The target is the ATP synthase epsilon chain from an Actinomycetes bacterium.

Target sequence: MPDNKIQVSLVTPEESIFKGETDSLVVPAISGALGILPGHMPIVARLSIGIVKIGKGGDARYFGIQRGYIEFLFNKVSILTERAVETEYGERDQVIQKLKEKYDILQEVTEETKKIARAMADIKSLED

Starting minibinder sequence: SEEEKEAMFEKLKKMAKDLIRKNKDSPNNAEVAAQVYKQLRKVLGDPDEVFETIAELKEEVAAE

Modelled complex:
């Protein structure tokens, strides 16, 4: 019954986070939470920081994401996000912390540039 | 120069659009978009602008 499922791919530039089928998907669109069910009309939308919920009930899986987009067409969903981490629960503060923990190592590669940017931002906030 | 940067950006957008078009029905559509992200990110520097550009290219391909 392909009509009762949507195919989901959730990726970051560095890795594939989830690939599979589901009967329900909720994403954090910039306009607010957006639910996608089988047969939903085609859409391309920007995503904000938040939770992607794949599935329903006790078998649902939750992924914290940071900025990205979703494309839905022909019961196929493609989600590209800058950062993603699977979590057991969908609380925003926990998601932000898990994202920071997962990606600290990746940020070290651009350390010098980010040190300068952070220092400039800190100085500007104090001058306000 | 600003003109050279604009020309390079437009060429990169066209290459990205062609890649998106070739893979619009592929099960690897999301992975292709991730590769496009990596290339555009090198030029644009702003992640929000990159995601907006990719979304625009995807909409243009869908309208064809």

All structures and outcomes described here were predicted by computer and judged at the binding interface, with nothing measured experimentally.

The first step made the binder mutation Glu52Asp, which was predicted to stabilize the complex greatly. Glu52, in helix 3, had only grazed the target's Arg46, whereas aspartate formed a salt bridge with it. Both side chains are negatively charged, so the gain probably came from geometry: one methylene fewer seemed to place the carboxylate where the arginine could use it. This variant became the working design.

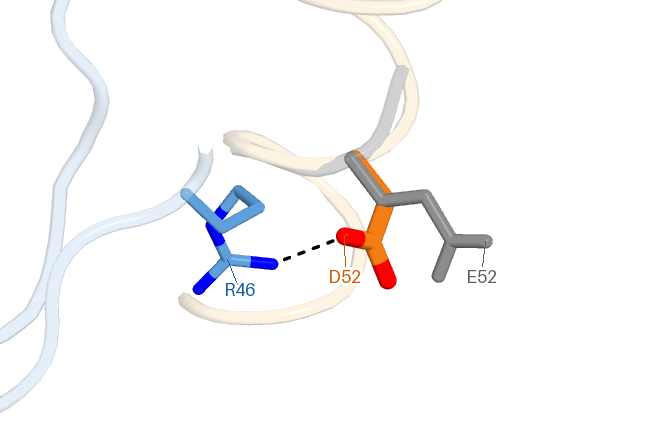
Glu52Asp beside the target's Arg46, with the old side chain in gray, the new one in orange and target residues in blue. Each close-up shows one of several predicted models, with close polar atoms joined by dashes; a bond that most other predictions lack is treated as absent in the text.

Step 2 combined Asp48Ser, Phe51Trp and Glu59Lys, all in helix 3, and ranked far lower than the working design. Asp48 had formed salt bridges with the target's Arg46 and Arg67, Phe51 had nestled among Arg46, Arg67, Gly68, Tyr69, Leu80, Thr81 and Glu82, and Glu59 had rested against Val44. The variant could not be placed reliably on the target. Lost charge pairing and an oversized ring were both plausible causes, but no single mutation could be blamed, and all were discarded.

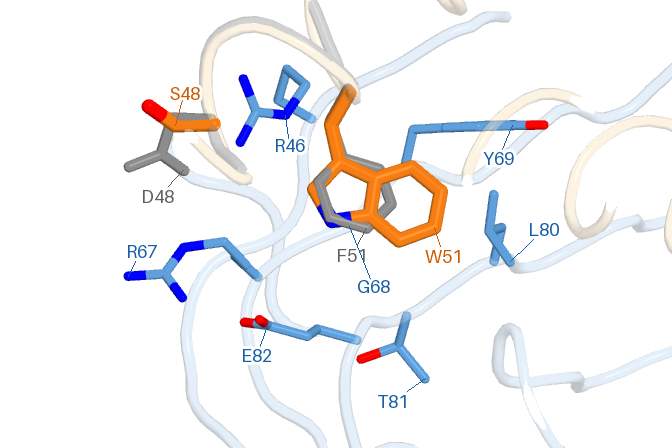
Phe51Trp and Asp48Ser overlaid on the earlier design's pose, with target residues including Arg46, Arg67 and Tyr69.

In step 3, Asp48Leu was predicted to destabilize the complex severely. Leucine still lay against the target's Arg67, but both salt bridges and a backbone hydrogen bond to Arg46 were gone. Farther off, the binder's Asp25 and Asn29 lost contacts, while its Ala30 and Tyr37 gained hydrogen bonds. A purely hydrocarbon side chain apparently could not replace a polar partner for the arginines, so Asp48 stayed.

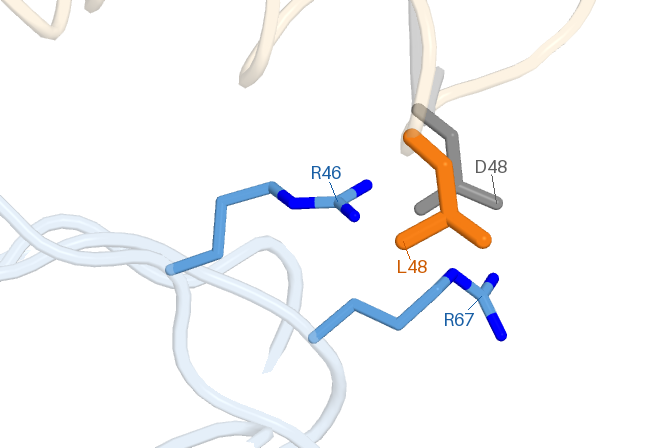
Asp48Leu with the target's Arg46 and Arg67.

Step 4 tested Phe51His, which ranked far lower and was dropped. The broad contact that phenylalanine had made with the target, from Arg46 and Tyr69 across to Leu80 and Glu82, gave way to a model with no dependable binding arrangement. Histidine is also aromatic, but it is smaller and more polar, which suggested that this site needed a well-fitting hydrophobic ring.

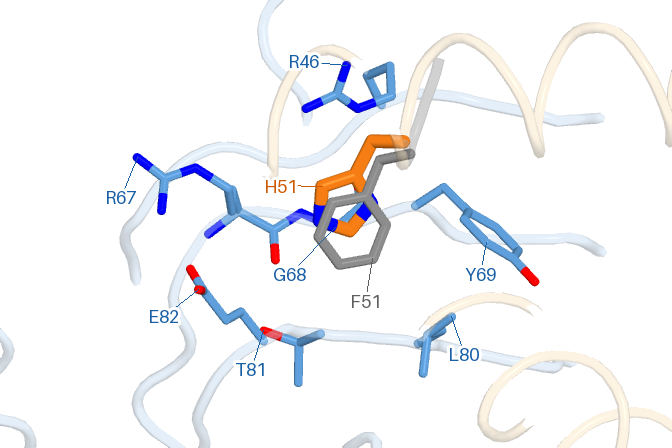
Phe51His overlaid on the earlier design's pose, amid target residues including Arg67, Gly68, Tyr69 and Leu80.

Asp52Tyr, in step 5, was predicted to be strongly destabilizing. It replaced the carboxylate that had paired with the target's Arg46 with a large, neutral ring, and the binder's position became uncertain. Lost charge, added bulk or both could have been responsible. The working design kept its aspartate.

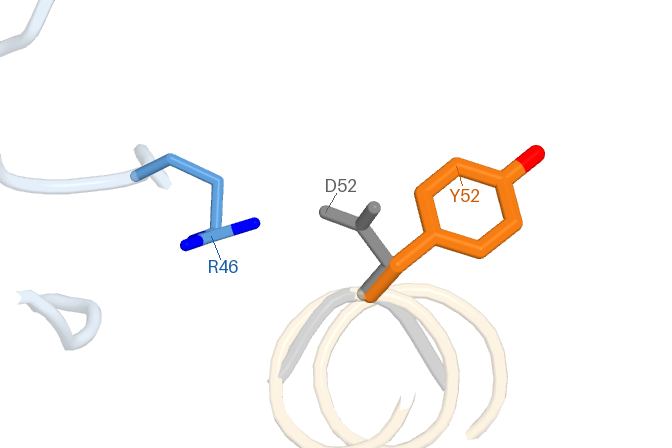
Asp52Tyr overlaid on the earlier design's pose, next to the target's Arg46.

Step 6 introduced Ala55Val, and the variant ranked higher. The alanine in helix 3 had scarcely reached the target's Val44, while valine fitted against Val44, Arg46 and Tyr69. Its extra methyl groups probably filled spare room beside these residues, all of which offer nonpolar surface, even arginine along its stalk. Val55 joined the working design.

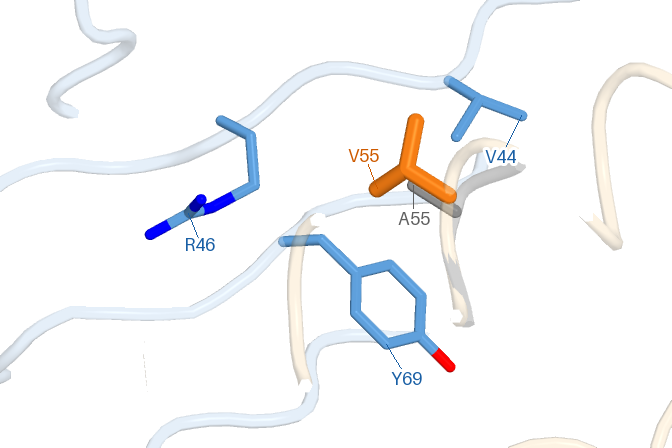
Ala55Val with the target's Val44, Arg46 and Tyr69.

With Glu31Lys in step 7, the ranking was essentially unchanged. Glu31, in helix 2, had formed a salt bridge with the target's Lys19, and the new lysine found no lasting partner. That even a charge reversal was tolerated suggested the bridge contributed little, as is common for ion pairs exposed to water. The mutation was not adopted.

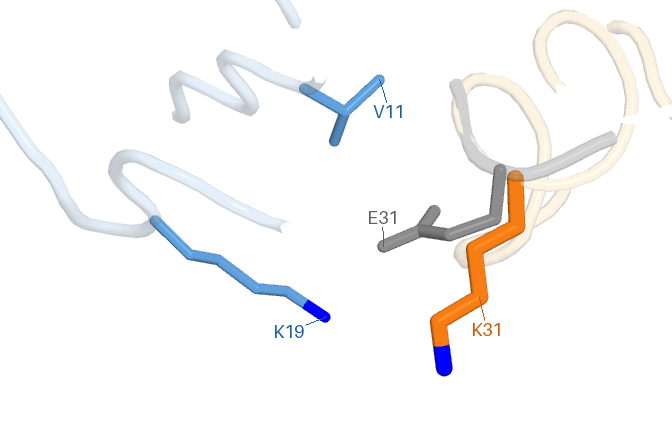
Glu31Lys near the target's Val11 and Lys19.

Step 8 brought together Lys24Gln, Val36Ile and Ala62Gln, which were predicted to stabilize the complex. In the loop before helix 2, Lys24 had only skimmed the target's Leu73 and Phe74, and Gln24 settled against Leu73. Gln62, in helix 3, brushed Val44, Glu71 and Leu73, which alanine had not. Position 36 in helix 2 made no consistent contact with either side chain.

Nearby, the binder's Asp25 gained a salt bridge to the target's Lys76, and its Asn29 gained a hydrogen bond to Glu71. A better-seated loop might have explained the gain, although the credit could not be divided among the mutations. All three entered the working design.

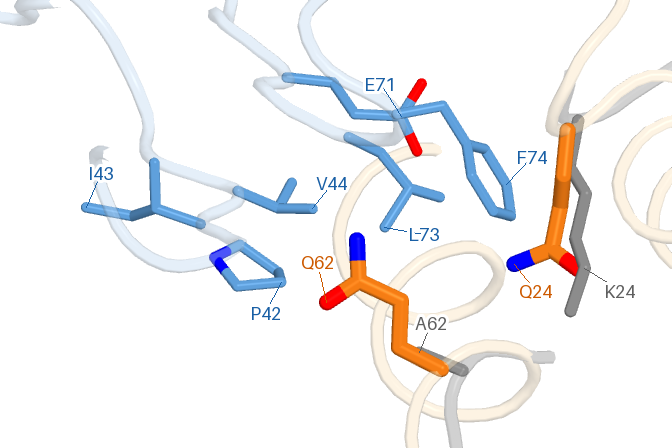
Lys24Gln and Ala62Gln with target residues including Val44, Glu71, Leu73 and Phe74.

Step 9 tried Pro27Ala, Val55Tyr and Lys58Val, and the combination ranked lower. Loop position 27 touched the target only lightly before and after. Tyr55 kept contact with the target's Val44 and Arg46 but exchanged Tyr69 for Ala45. Val58, in helix 3, lay against Val44, Tyr69 and Glu71 but could not make lysine's salt bridge to Glu71. The binder's Pro47 and Gln62 gained contacts, while Asn29, Tyr37 and Phe51 lost some. The missing bridge or the bulk at position 55 may have mattered, and the set was left behind.

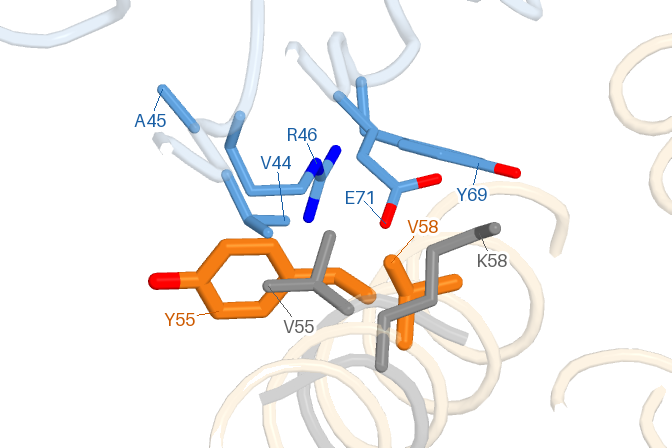
Val55Tyr and Lys58Val with the target's Val44, Ala45, Arg46, Tyr69 and Glu71.

A large destabilization was predicted for Asp52Trp in step 10. Tryptophan gave up the salt bridge to the target's Arg46 and made no persistent contact in return. The binder's distant loop also shifted, with Gln24 and Asp25 losing their hold as Pro27 and Asn28 found new partners. Together with the glutamate and tyrosine results, this pointed to a need for a short acidic side chain, and Asp52 remained.

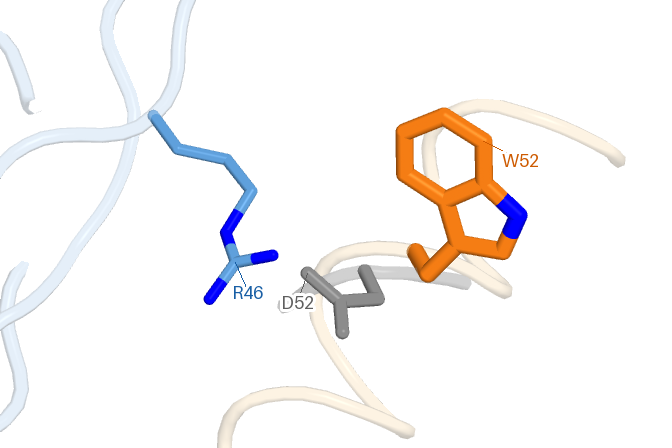
Asp52Trp with the target's Arg46.

Step 11 made Ala33Ile, Tyr37Phe and Phe51Asn, and the result ranked far lower. In helix 2, Ala33 had been just within reach of the target's Tyr69 and Leu80, and Tyr37 had leaned on Pro13 and Leu80. The variant yielded no trustworthy arrangement from which to read new contacts. A small polar residue in place of Phe51 was a likely culprit, given the histidine result, but the other mutations could have contributed. None was kept.

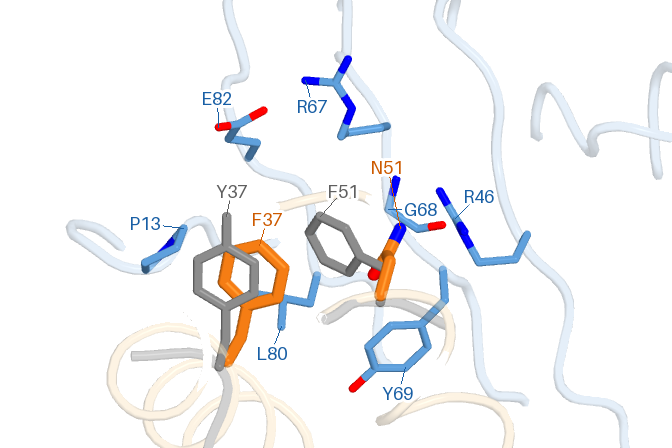
Phe51Asn and Tyr37Phe overlaid on the earlier design's pose, with target residues including Pro13, Arg67, Tyr69 and Leu80.

In step 12, Tyr37Lys was predicted to destabilize the complex sharply. Tyrosine had covered the target's nonpolar Pro13 and Leu80, and with lysine the binder's placement was no longer reliable. A flexible, charged chain was presumably a poor substitute for a flat ring on that surface, so Tyr37 was retained.

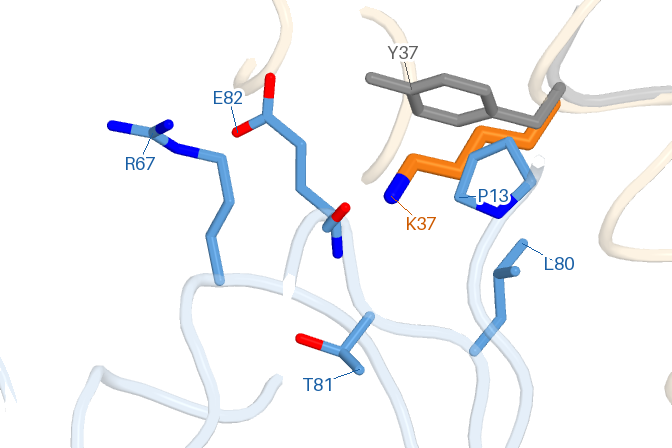
Tyr37Lys overlaid on the earlier design's pose, with the target's Pro13, Arg67, Leu80, Thr81 and Glu82.

Step 13 combined Glu31Gly, Ala33Leu and Gln62Glu, and ranked about level with the working design. Glycine gave up glutamate's contacts with the target's Val11 and Lys19, leucine made fuller contact with Tyr69 than alanine had, and Glu62 kept only a faint touch on Val44. The binder's Asp48, Phe51 and Lys58 also lost some packing. Gains and losses may have canceled, or each may have been small. The working design stayed as it was.

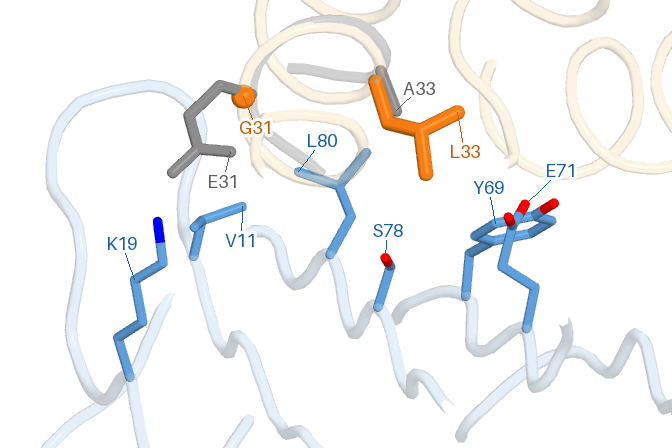
Ala33Leu and Glu31Gly with target residues including Val11, Lys19, Tyr69 and Leu80.

Ser26Asn, Glu31Thr and Ala34Ile, made together in step 14, ranked lower. Loop position 26 remained at the fringe of the target's Lys76, and Thr31 lost the contacts with Val11 and Lys19. Ile34, in helix 2, pressed against Val11 and Pro13, which alanine had only grazed. The binder's Pro27 gained contacts, but the Gln24, Asp25 and Asn29 interactions acquired in step 8 disappeared. Since position 31 had tolerated other changes, the disturbed loop seemed the likelier explanation, though its cause was not isolated. These mutations were set aside.

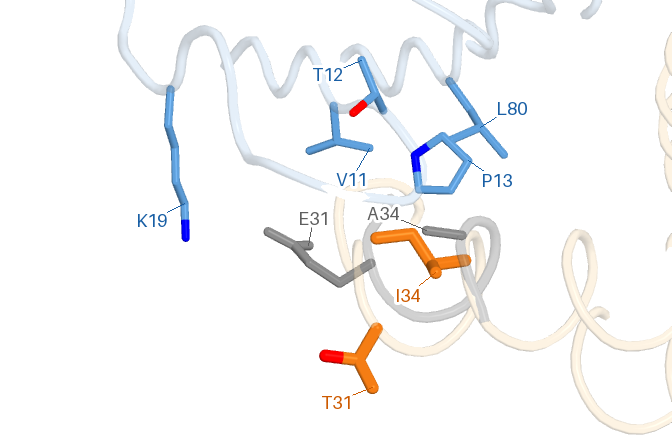
Ala34Ile and Glu31Thr with the target's Val11, Thr12, Pro13, Lys19 and Leu80.

Step 15 tested Glu59Phe, with no appreciable effect on predicted stability. The ring lay against the target's Val44, which glutamate had only just reached in the working design. The contacts did not explain why the added hydrophobic surface brought no benefit, and Glu59 was kept.

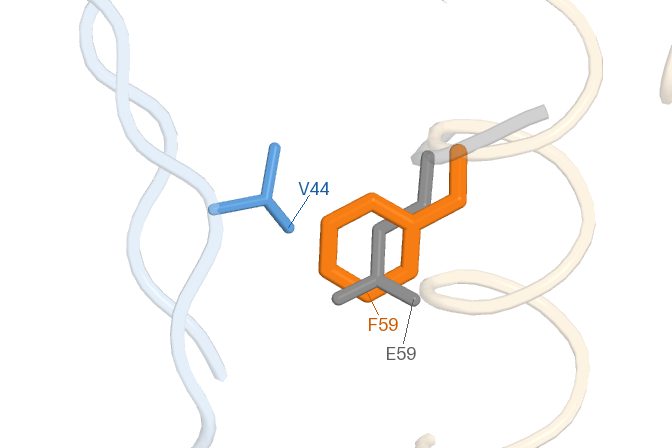
Glu59Phe beside the target's Val44.

In step 16, Asp48Asn left the ranking about where it was. Asparagine replaced the salt bridges to the target's Arg46 and Arg67 with hydrogen bonds to the same residues. This refined the lesson from leucine: a group of aspartate's shape that could accept hydrogen bonds appeared sufficient, even without a charge. With nothing gained, the working design retained Asp48.

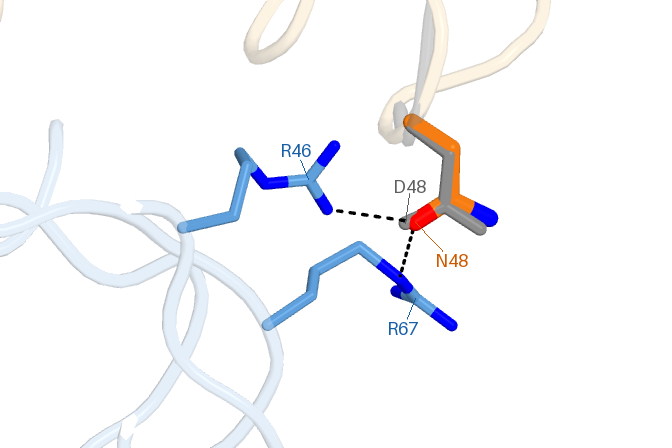
Asp48Asn with the target's Arg46 and Arg67.

Gln62Thr, in step 17, was predicted neither to stabilize nor to destabilize the complex. The shorter threonine lost glutamine's glancing contacts with the target's Val44, Glu71 and Leu73. Those contacts therefore seemed dispensable, making Gln62 an unlikely main source of the gain in step 8. Threonine was not carried forward.

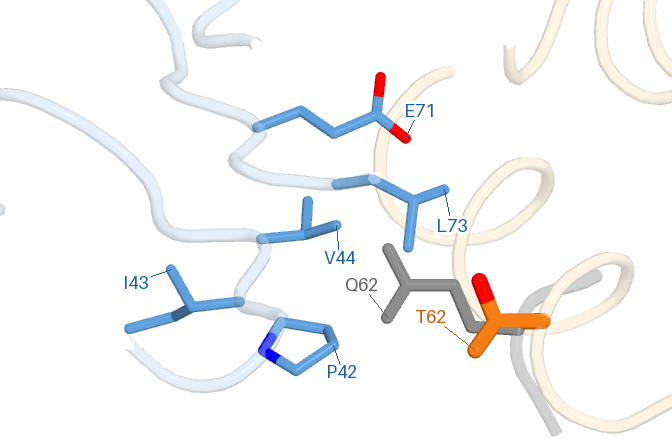
Gln62Thr near target residues including Val44, Glu71 and Leu73.

Step 18 introduced Val55Glu, which ranked lower. Glutamate still lay against the target's Val44 and Arg46, but it lost valine's contact with Tyr69 and formed no salt bridge with the arginine. This spot apparently favored compact nonpolar filling over another negative charge, and Val55 stayed.

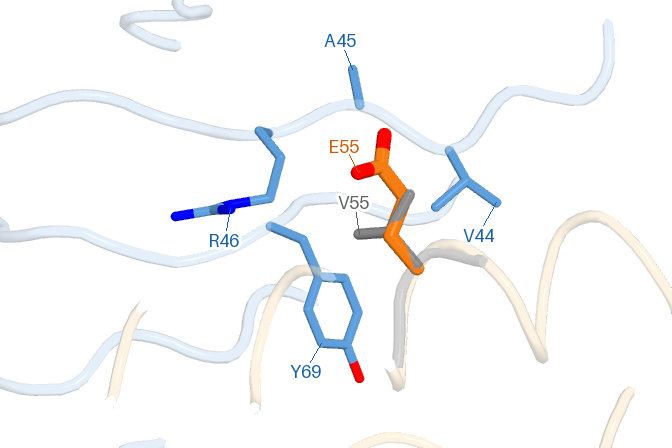
Val55Glu with the target's Val44, Ala45, Arg46 and Tyr69.

The best design overall was the working design from step 8, carrying Lys24Gln, Val36Ile, Glu52Asp, Ala55Val and Ala62Gln. It ranked far higher than the starting binder, and its interface was predicted with confidence.

Final sequence: SEEEKEAMFEKLKKMAKDLIRKNQDSPNNAEVAAQIYKQLRKVLGDPDEVFDTIVELKEEVQAE

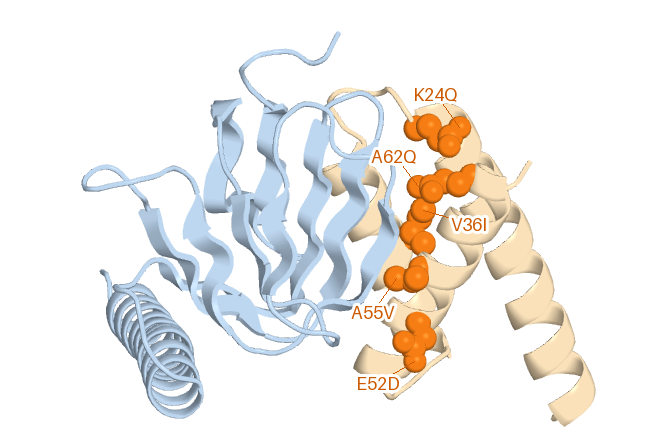
The whole final complex, with the target in pale blue, the binder in pale orange and side chains that differ from the start as orange spheres.

Against this target, the predictions favored a hydrophobic center flanked by well-placed polar groups. In binder helix 3, they favored phenylalanine at position 51, against the target's Arg67, Gly68, Tyr69 and Leu80, and a compact nonpolar valine at 55, against Val44, Arg46 and Tyr69. The target's arginines were best served by aspartate specifically at binder position 52, paired with Arg46, and by aspartate or asparagine at 48, reaching both Arg46 and Arg67. In helix 2, Tyr37 over the target's Pro13 and Leu80 was preferred.

The supporting contacts were not tested individually. They joined the binder's Gln24 to the target's Leu73, Asp25 to Phe74 and Lys76, Asn29 to Glu71 and Ser78, Ala30 to Val11 and Ser78, Lys38 to Pro13, Pro47 to Glu82, Ile54 to Tyr69, and Lys58 to Tyr69 and Glu71. Binder positions 31, 59 and 62 tolerated substitution but offered no gain when changed alone. The predictions argued against a polar replacement for Phe51, large aromatic rings at 52, a purely nonpolar side chain at 48, a charged one at 37 or 55, and added bulk that came at the expense of the loop's contacts.